# Shaping a minibinder for a bacterial prolyl isomerase

An arginine, long and positively charged, projects from a helix at one side of this binding site, which also holds histidines and a group of hydrophobic side chains. The target is peptidyl-prolyl cis-trans isomerase C from Planctomycetota, and its partner is a helical minibinder of 89 residues.

Target sequence: MLRIQARHIQVSTPELANEVMTQWQQGASFDQLAQTYSECPTARQGGSLGEFGPGHMAPELEPVFIEGDIGSVYGPVATAHGYHLVEVTGRKDYP

Starting binder: GPSKLELIEEIKDVIEKALNGEMSAEKTKKELVKRMDLLVEKIKPYDSEDVMNFIVSAEYVKKKKGALPPPFLVYLFNVLDRLFPMFNQ

Computed backbone of the complex, before any changes:
């Protein structure tokens, strides 16, 4: 049973998503960027989504959750809800 | 009326149906608001970060226009998983 831990930053424009990505690439912490910019209540916990299984998220995000390198930030990914920057923070397959 | 634990399980069931595409965006919001308001009233006296995260989530659900984002729904499900053992003897 595959379990994924991840965090995200959700913003309403691609321009802001690109700015946030640039700041992360320049060394800003993901959790501070989430608290500053994310429009989702997950911002209160640094963008943390907790633990979940595959198939629960928007299909645009699924490839990052399944195949993304732990510790890399991916995006912007467009969904019906805006633009997402996503980091997988853990991935384990439980018996 | 339903207990704290019953409300937690009912809210989780609505979330699962929404994530599985078994409930419309409009019905999801209606079913969540009704139950989340009741749960807030029962748990707001507790001084806990998980209680505050739930209260903030309930306000977001009321104010959010359109469909609730799946990442938020997953987050809310996990908040409820943390609340359950607080009230389970």
């Amino acid at each position: 049973m595959l379990r994924i831990q991840a965090r995200h930053i959700q913003v309403s424009t691609p321009e802001l998503a690109n700015e946030v990505m640039t700041q992360w690439q320049q060394g800003a912490s993901f959790d501070q960027l989430a608290q500053t910019y994310s429009e989702c209540p997950t911002a209160r916990q640094g963008g943390s989504l907790g633990e979940f299984g595959p198939g629960h998220m928007a299909p645009e995000l699924e490839p990052v959750f399944i195949e993304g390198d732990i510790g890399s930030v991916y995006g912007p990914v467009a969904t019906a809800h805006g633009y997402h920057l996503v980091e997988v923070t853990g991935r384990k397959d439980y018996p | 009326g339903p207990s704290k634990l019953e409300l937690i399980e009912e809210i989780k069931d609505v979330i699962e149906k929404a994530l599985n595409g078994e409930m419309s965006a409009e019905k999801t919001k209606k079913e969540l608001v009704k139950r989340m308001d009741l749960l807030v009233e029962k748990i707001k006296p507790y001084d806990s970060e998980d209680v505050m995260n739930f209260i903030v989530s309930a306000e977001y659900v009321k104010k959010k226009k359109g469909a609730l984002p799946p990442p938020f729904l997953v987050y809310l499900f996990n908040v409820l998983d943390r609340l359950f053992p607080m009230f389970n003897q």

All structures and binding outcomes here are computed, not measured. Each step mutates the binder and is compared with the baseline, the best design so far. Mutations carry forward only where stated.

## Helices 3 and 4 of the binder

Problem: Binder Asn53, on helix 3, hydrogen-bonds to target Arg44. What does Asn53Tyr do?

Solution: The mutation is disfavored by the calculation. No reliable bound arrangement emerges, so contacts cannot explain why.

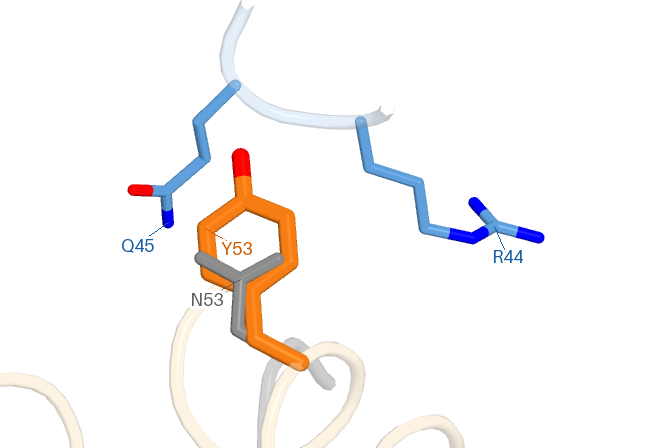
Asn53Tyr beside target Arg44 and Gln45, with the old side chain gray, the new one orange and target residues blue. In every panel, a dashed line is a polar contact in that particular model; the text counts only contacts that most of the models share.

Problem: Binder Pro71, early in helix 4, rests against target His8 and Met57. How does Asn53Tyr + Pro71Glu fare?

Solution: Predicted affinity is far higher, and this pair enters the baseline. Tyr53 lies against target Arg44 and Gln45. Glu71 keeps the proline's partners, reaches target Leu61 and hydrogen-bonds to the backbone of target Ala58. Binder Tyr75 gains a hydrogen bond to target Gln45, while binder Ala67 loses one to target His81. Since Asn53Tyr alone is disfavored, the glutamate makes the difference, probably by reaching farther into the site and adding a polar anchor.

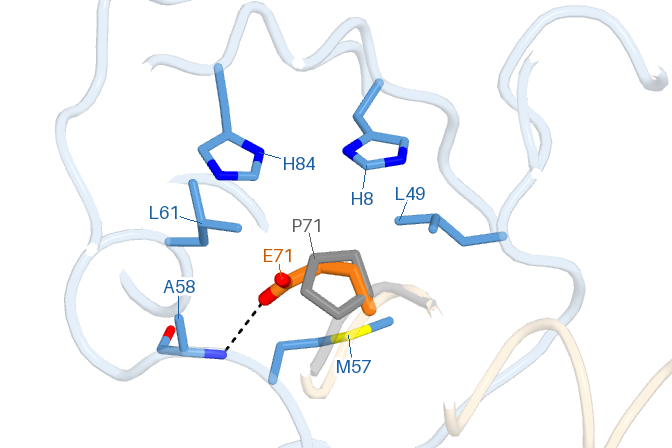
Pro71Glu among target His8, Met57, Ala58 and Leu61.

Problem: On helix 3, Tyr53 contacts target Arg44 and Gln45, and Val56 also meets that arginine. What follows from Tyr53Met + Val56Asn?

Solution: The variant is a much poorer predicted binder. Met53 keeps the same partners, but Asn56 leaves the arginine and only grazes target Pro41. Binder Glu49 gains a salt bridge to target Arg44, yet binder Tyr75 and Arg82 lose their hydrogen bonds to target Gln45, which may matter more.

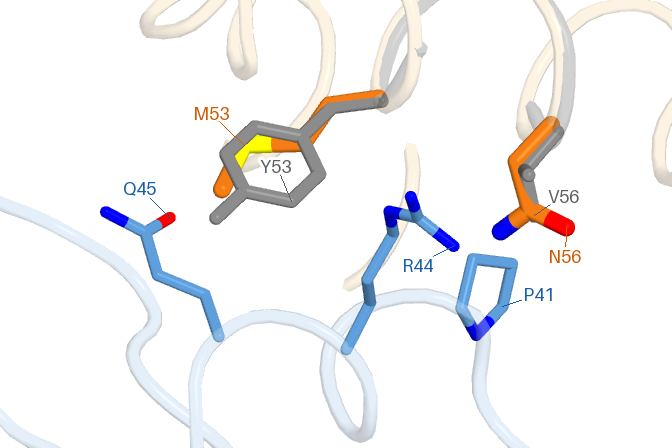
Tyr53Met + Val56Asn near target Pro41, Arg44 and Gln45.

Problem: Binder loop residue Lys64 brushes target His81. On helix 4, Tyr75 contacts target Pro41, Thr42 and Gln45, and Asn78 hydrogen-bonds to the backbone of target Leu49 and Glu51. What about Lys64His + Tyr75Ser + Asn78Met?

Solution: The trio is predicted to diminish binding sharply, and the binder cannot be placed with confidence. Losing the aromatic ring or the hydrogen-bonding amide could be responsible, but neither is isolated here.

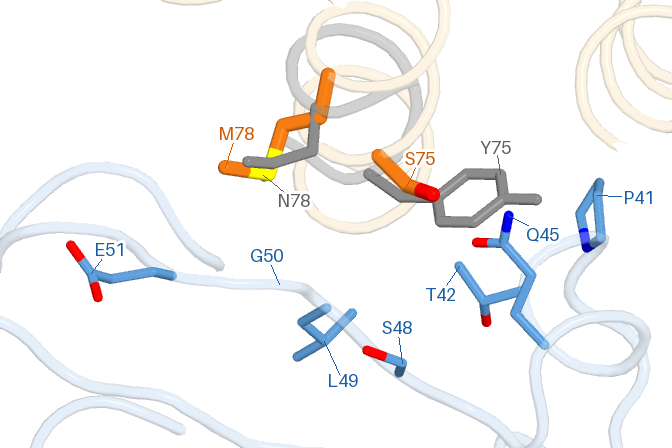
Tyr75Ser + Asn78Met with target Pro41, Thr42, Gln45, Leu49 and Glu51.

Problem: Binder Tyr53 and Val56 both lean on target Arg44. How does Tyr53Asp + Val56Trp compare?

Solution: It is far inferior by the score. Asp53 forms a salt bridge with target Arg44 and a hydrogen bond with target Gln45, and Trp56 lies against the arginine. Binder Tyr75 and Arg82 again lose their bonds to the glutamine, suggesting that a new charge pair does not repay disturbing this network.

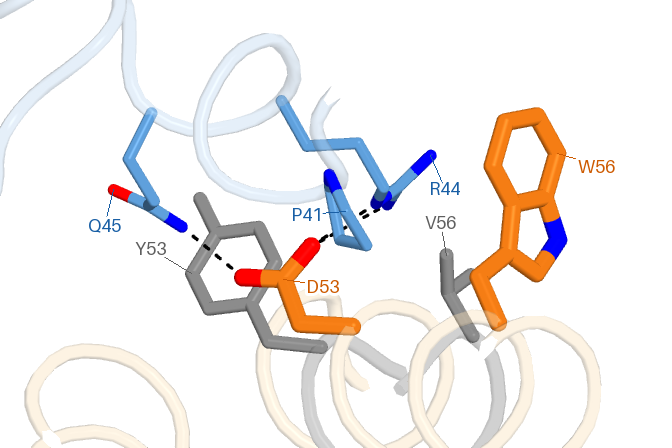
Tyr53Asp + Val56Trp beside target Pro41, Arg44 and Gln45.

Problem: Binder Pro70 starts helix 4 against target Met57 and Ala58. On helix 3, Tyr53 meets target Arg44 and Gln45, while Glu59 has no consistent partner. What does Tyr53Asp + Glu59Lys + Pro70Asp do?

Solution: Predicted affinity is lower. Asp53 again pairs with the arginine, Lys59 stays unengaged, and Asp70 retains only target Met57. Binder Glu71 loses its bond to target Ala58, and binder Tyr75 and Arg82 lose theirs to target Gln45, plausibly outweighing the added charge pairing.

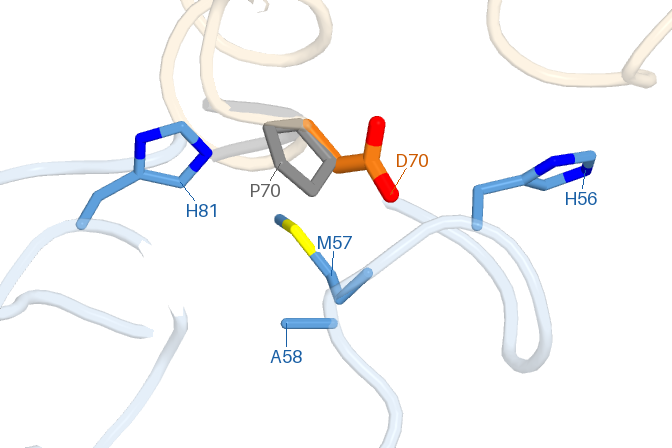
Pro70Asp near target His56, Met57, Ala58 and His81.

## Helix 4 and the loop before it

Problem: Binder Leu19, on helix 1, skims target His56. Binder Val74 sits against target Phe52 and Met57, and Tyr75 against target Pro41, Thr42 and Gln45. How does Leu19Asn + Val74Phe + Tyr75Arg fare?

Solution: The calculation disfavors it. Asn19 has no lasting contact, Phe74 adds target His56, and Arg75 hydrogen-bonds to target Gln45 and the Ser48 backbone. However, binder Asn78 loses its bond to target Leu49, and binder Arg82 its bond to target Gln45. The longer side chains may shift helix 4.

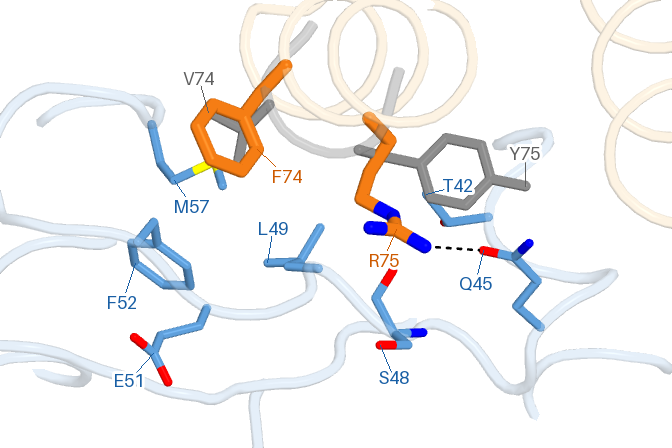
Val74Phe + Tyr75Arg with target Thr42, Gln45, Ser48, Phe52 and Met57.

Problem: In the binder's loop, Leu68 grazes target His81, and farther along helix 4, Arg82 hydrogen-bonds to target Gln45. What is the effect of Leu68Thr + Arg82Thr?

Solution: Predicted affinity is much lower. Thr68 keeps the glancing contact, whereas Thr82 has no steady partner. Threonine is probably too short to reach the glutamine, although the loop mutation may contribute.

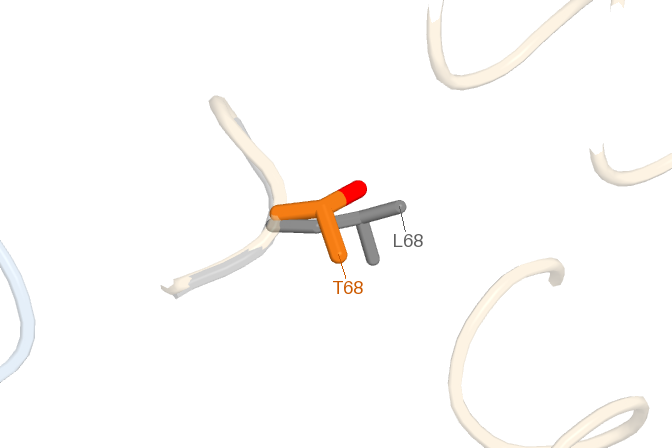
Leu68Thr, with no target residue near enough to draw.

Problem: Binder Phe72, on helix 4, rests on target Pro41. What happens with Phe72Trp?

Solution: This is a far poorer predicted binder, with no dependable model of the complex. The larger indole ring may not fit beside the proline.

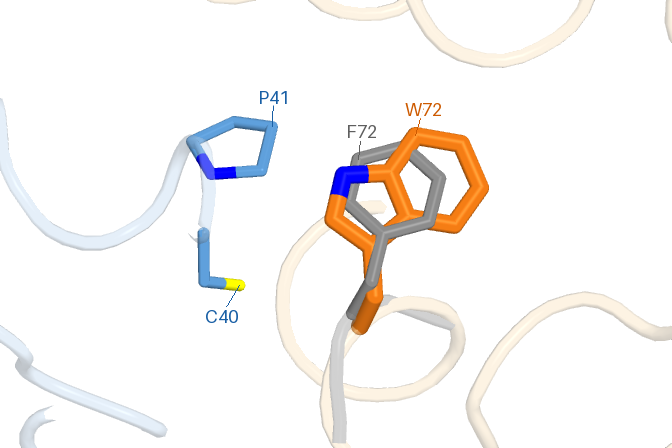
Phe72Trp beside target Cys40 and Pro41.

Problem: Binder Glu71 hydrogen-bonds to the backbone of target Ala58, and binder Arg82 to target Gln45. How does Glu71Thr + Arg82Glu compare?

Solution: It is strongly disfavored by the calculation, and the binder's placement is uncertain. Shortening one side chain and reversing the other's charge could remove both bonds.

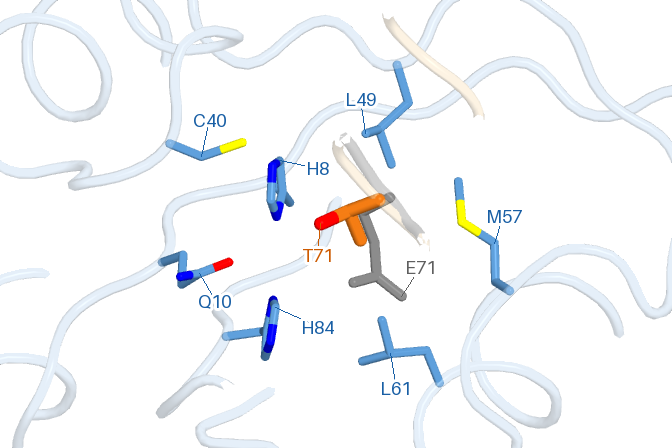
Glu71Thr among target His8, Leu49, Met57 and Leu61.

Problem: Binder Lys64 makes only fleeting contact with target His81. What does Lys64Arg do?

Solution: The mutation is predicted to diminish binding. Arg64 gains a hydrogen bond to that histidine, so the contacts do not explain the result.

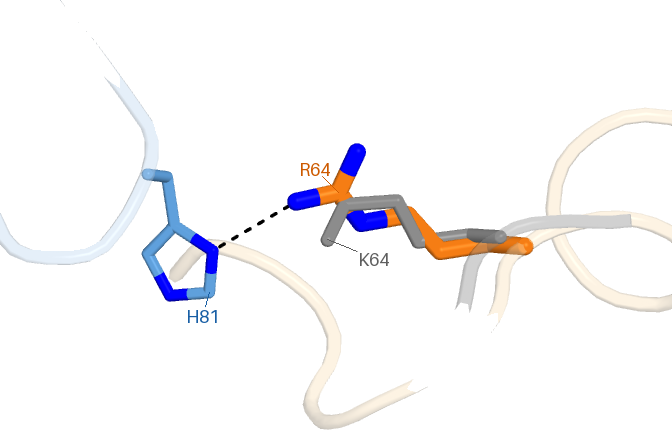
Lys64Arg beside target His81.

Problem: Binder Glu71 nestles among target His8, Met57 and Leu61 while bonding to the Ala58 backbone. What about Glu71Asn?

Solution: The variant is far inferior by the score and yields no trustworthy bound structure. Asparagine is both shorter and neutral, so reach, charge or both may matter.

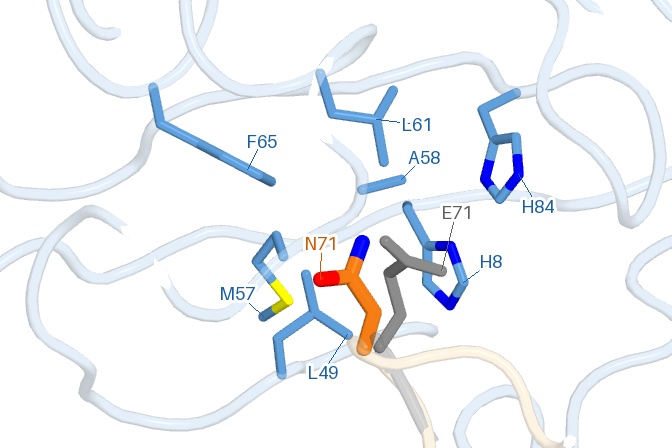
Glu71Asn overlaid on the baseline pose, near target His8, Met57, Ala58 and Leu61.

Problem: Binder Glu71 and Val74 share target Met57 as a partner, and the valine also meets target Phe52. What follows from Glu71Gln + Val74Ile?

Solution: Predicted affinity is far lower. The binder docks differently, with Gln71 against target Pro59 and Glu60 and Ile74 lacking a stable contact. Glutamine has glutamate's length, so charge may be important, but isoleucine's extra bulk could also be responsible.

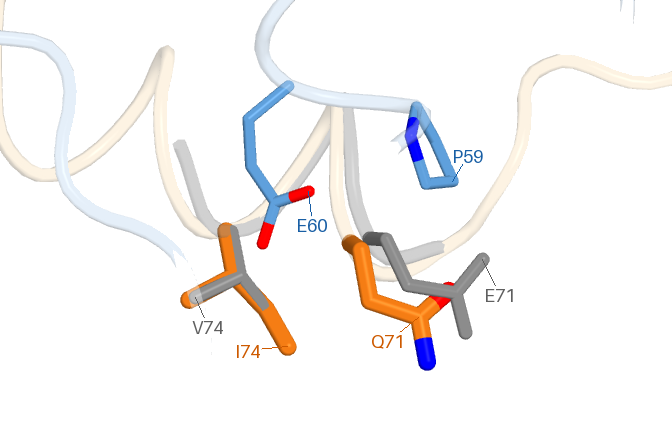
Glu71Gln + Val74Ile near target Pro59 and Glu60, with the baseline binder overlaid on the variant's pose.

## Around target Pro41 and His81

Problem: Binder Tyr60, on helix 3, and Phe72 both touch target Pro41, while binder Leu68 brushes target His81. How does Tyr60Trp + Leu68Tyr + Phe72Leu fare?

Solution: The combination is predicted to boost binding and becomes the baseline. Trp60 keeps the proline contact and adds a hydrogen bond to the backbone of target Glu39. Tyr68 remains peripheral, and Leu72 still meets target Pro41, which binder Tyr75 no longer touches. Binder Glu71 also gains target Leu49. The indole's new bond is a plausible contributor, though no mutation can take sole credit.

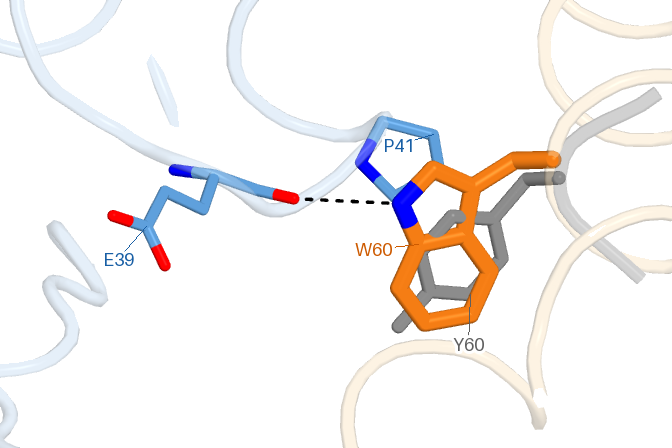
Tyr60Trp beside target Glu39 and Pro41.

Problem: Binder Ala67, in the loop, lightly touches target His81. What does Ala67Pro do?

Solution: It gives a better predicted binder and is carried forward. The backbone of Pro67 hydrogen-bonds to the histidine, restoring a contact of the starting design. Proline's rigidity probably holds the loop in a suitable shape.

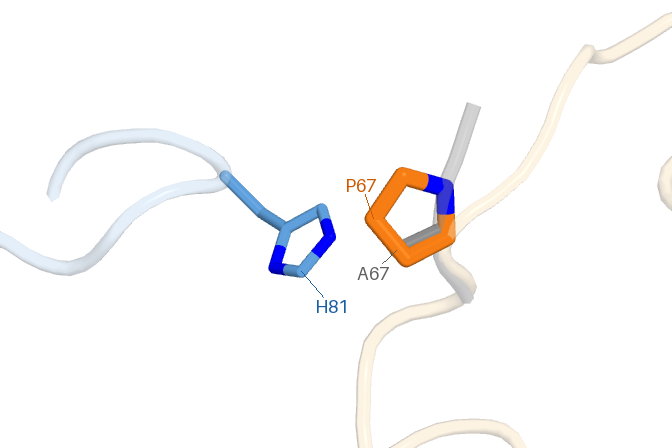
Ala67Pro beside target His81.

## The binding face of helix 4

Problem: Binder Asn78 hydrogen-bonds to the strand backbone at target Leu49 and Glu51. How does Asn78Gln compare?

Solution: It is inferior by the score. Gln78 keeps those bonds, but binder Val74 loses contact with target Phe52. The extra methylene may nudge the helix away from the strand.

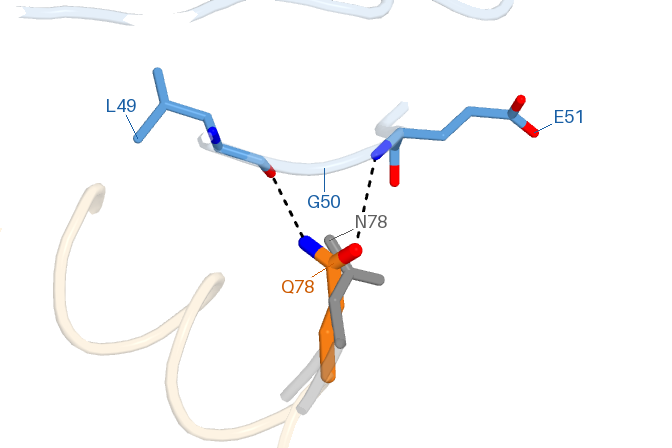
Asn78Gln alongside target Leu49, Gly50 and Glu51.

Problem: Binder Leu72 now shares target Pro41 with binder Trp60. What happens with Leu72Trp?

Solution: The calculation strongly disfavors it and finds no convincing docking. Tryptophan fares badly here in both backgrounds, suggesting room for leucine or phenylalanine but little more.

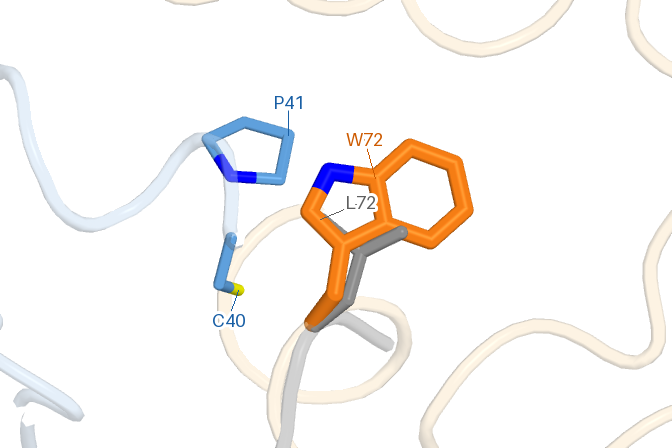
Leu72Trp near target Cys40 and Pro41.

Problem: Binder Tyr75 lies against target Thr42 and Gln45, hydrogen-bonding to the latter. What is the effect of Tyr75Gln?

Solution: Predicted affinity is much lower, and the bound arrangement is unresolved. Glutamine can form hydrogen bonds but lacks the broad ring, which probably helps seat the helix. The disfavored serine and arginine variants fit this reading, although they carry other mutations.

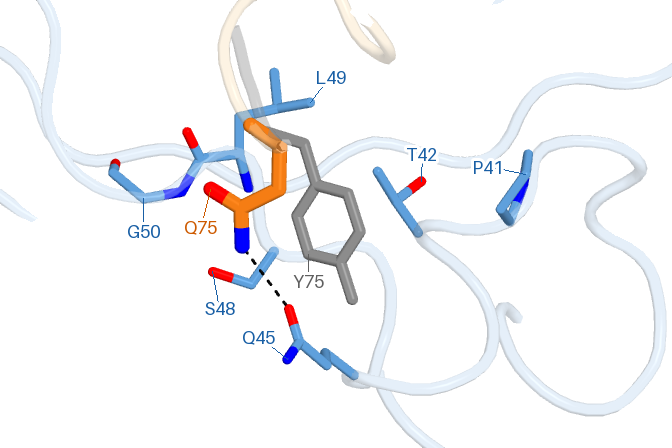
Tyr75Gln among target Pro41, Thr42, Gln45 and Leu49.

## The whole interface

The best design carries Asn53Tyr + Tyr60Trp + Ala67Pro + Leu68Tyr + Pro71Glu + Phe72Leu. It is a far better predicted binder than the start, and its interface is modelled with confidence.

Final binder: GPSKLELIEEIKDVIEKALNGEMSAEKTKKELVKRMDLLVEKIKPYDSEDVMYFIVSAEWVKKKKGPYPPELLVYLFNVLDRLFPMFNQ

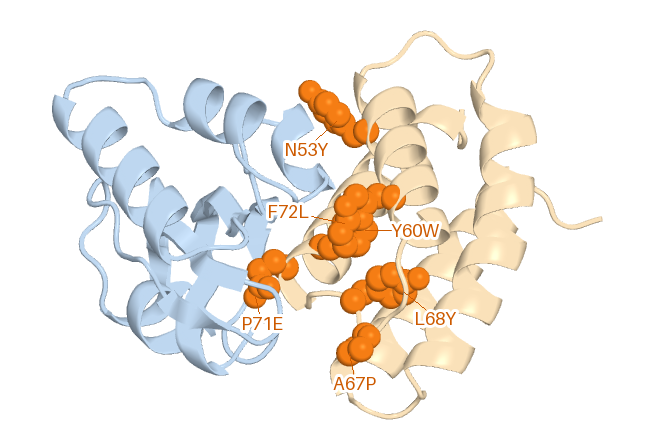
The final complex, with the target pale blue, the binder pale orange and side chains that differ from the start as orange spheres.

The predictions favor a binder anchored by helix 4. The clearest preference is for glutamate at binder position 71, lying among target His8, Leu49, Met57 and Leu61 and bonding to the Ala58 backbone. Around it, they favor compact nonpolar residues at 70, 72 and 74, and a short amide at 78 against the target strand. Tyrosine at 75 and a long hydrogen-bond donor, arginine, at 82 both engage target Gln45.

Outside that helix, the predictions favor proline at binder position 67, beside target His81. Aromatic residues at 53 and 60 cover target Arg44 and Pro41, though each is favored only as part of a combination.

The calculations argue against tryptophan at binder position 72, neutral replacements at 71, removing the ring at 75, lengthening the amide at 78 and arginine at 64. They also disfavor variants that gain salt bridges to target Arg44 while giving up helix 4's hydrogen bonds to target Gln45.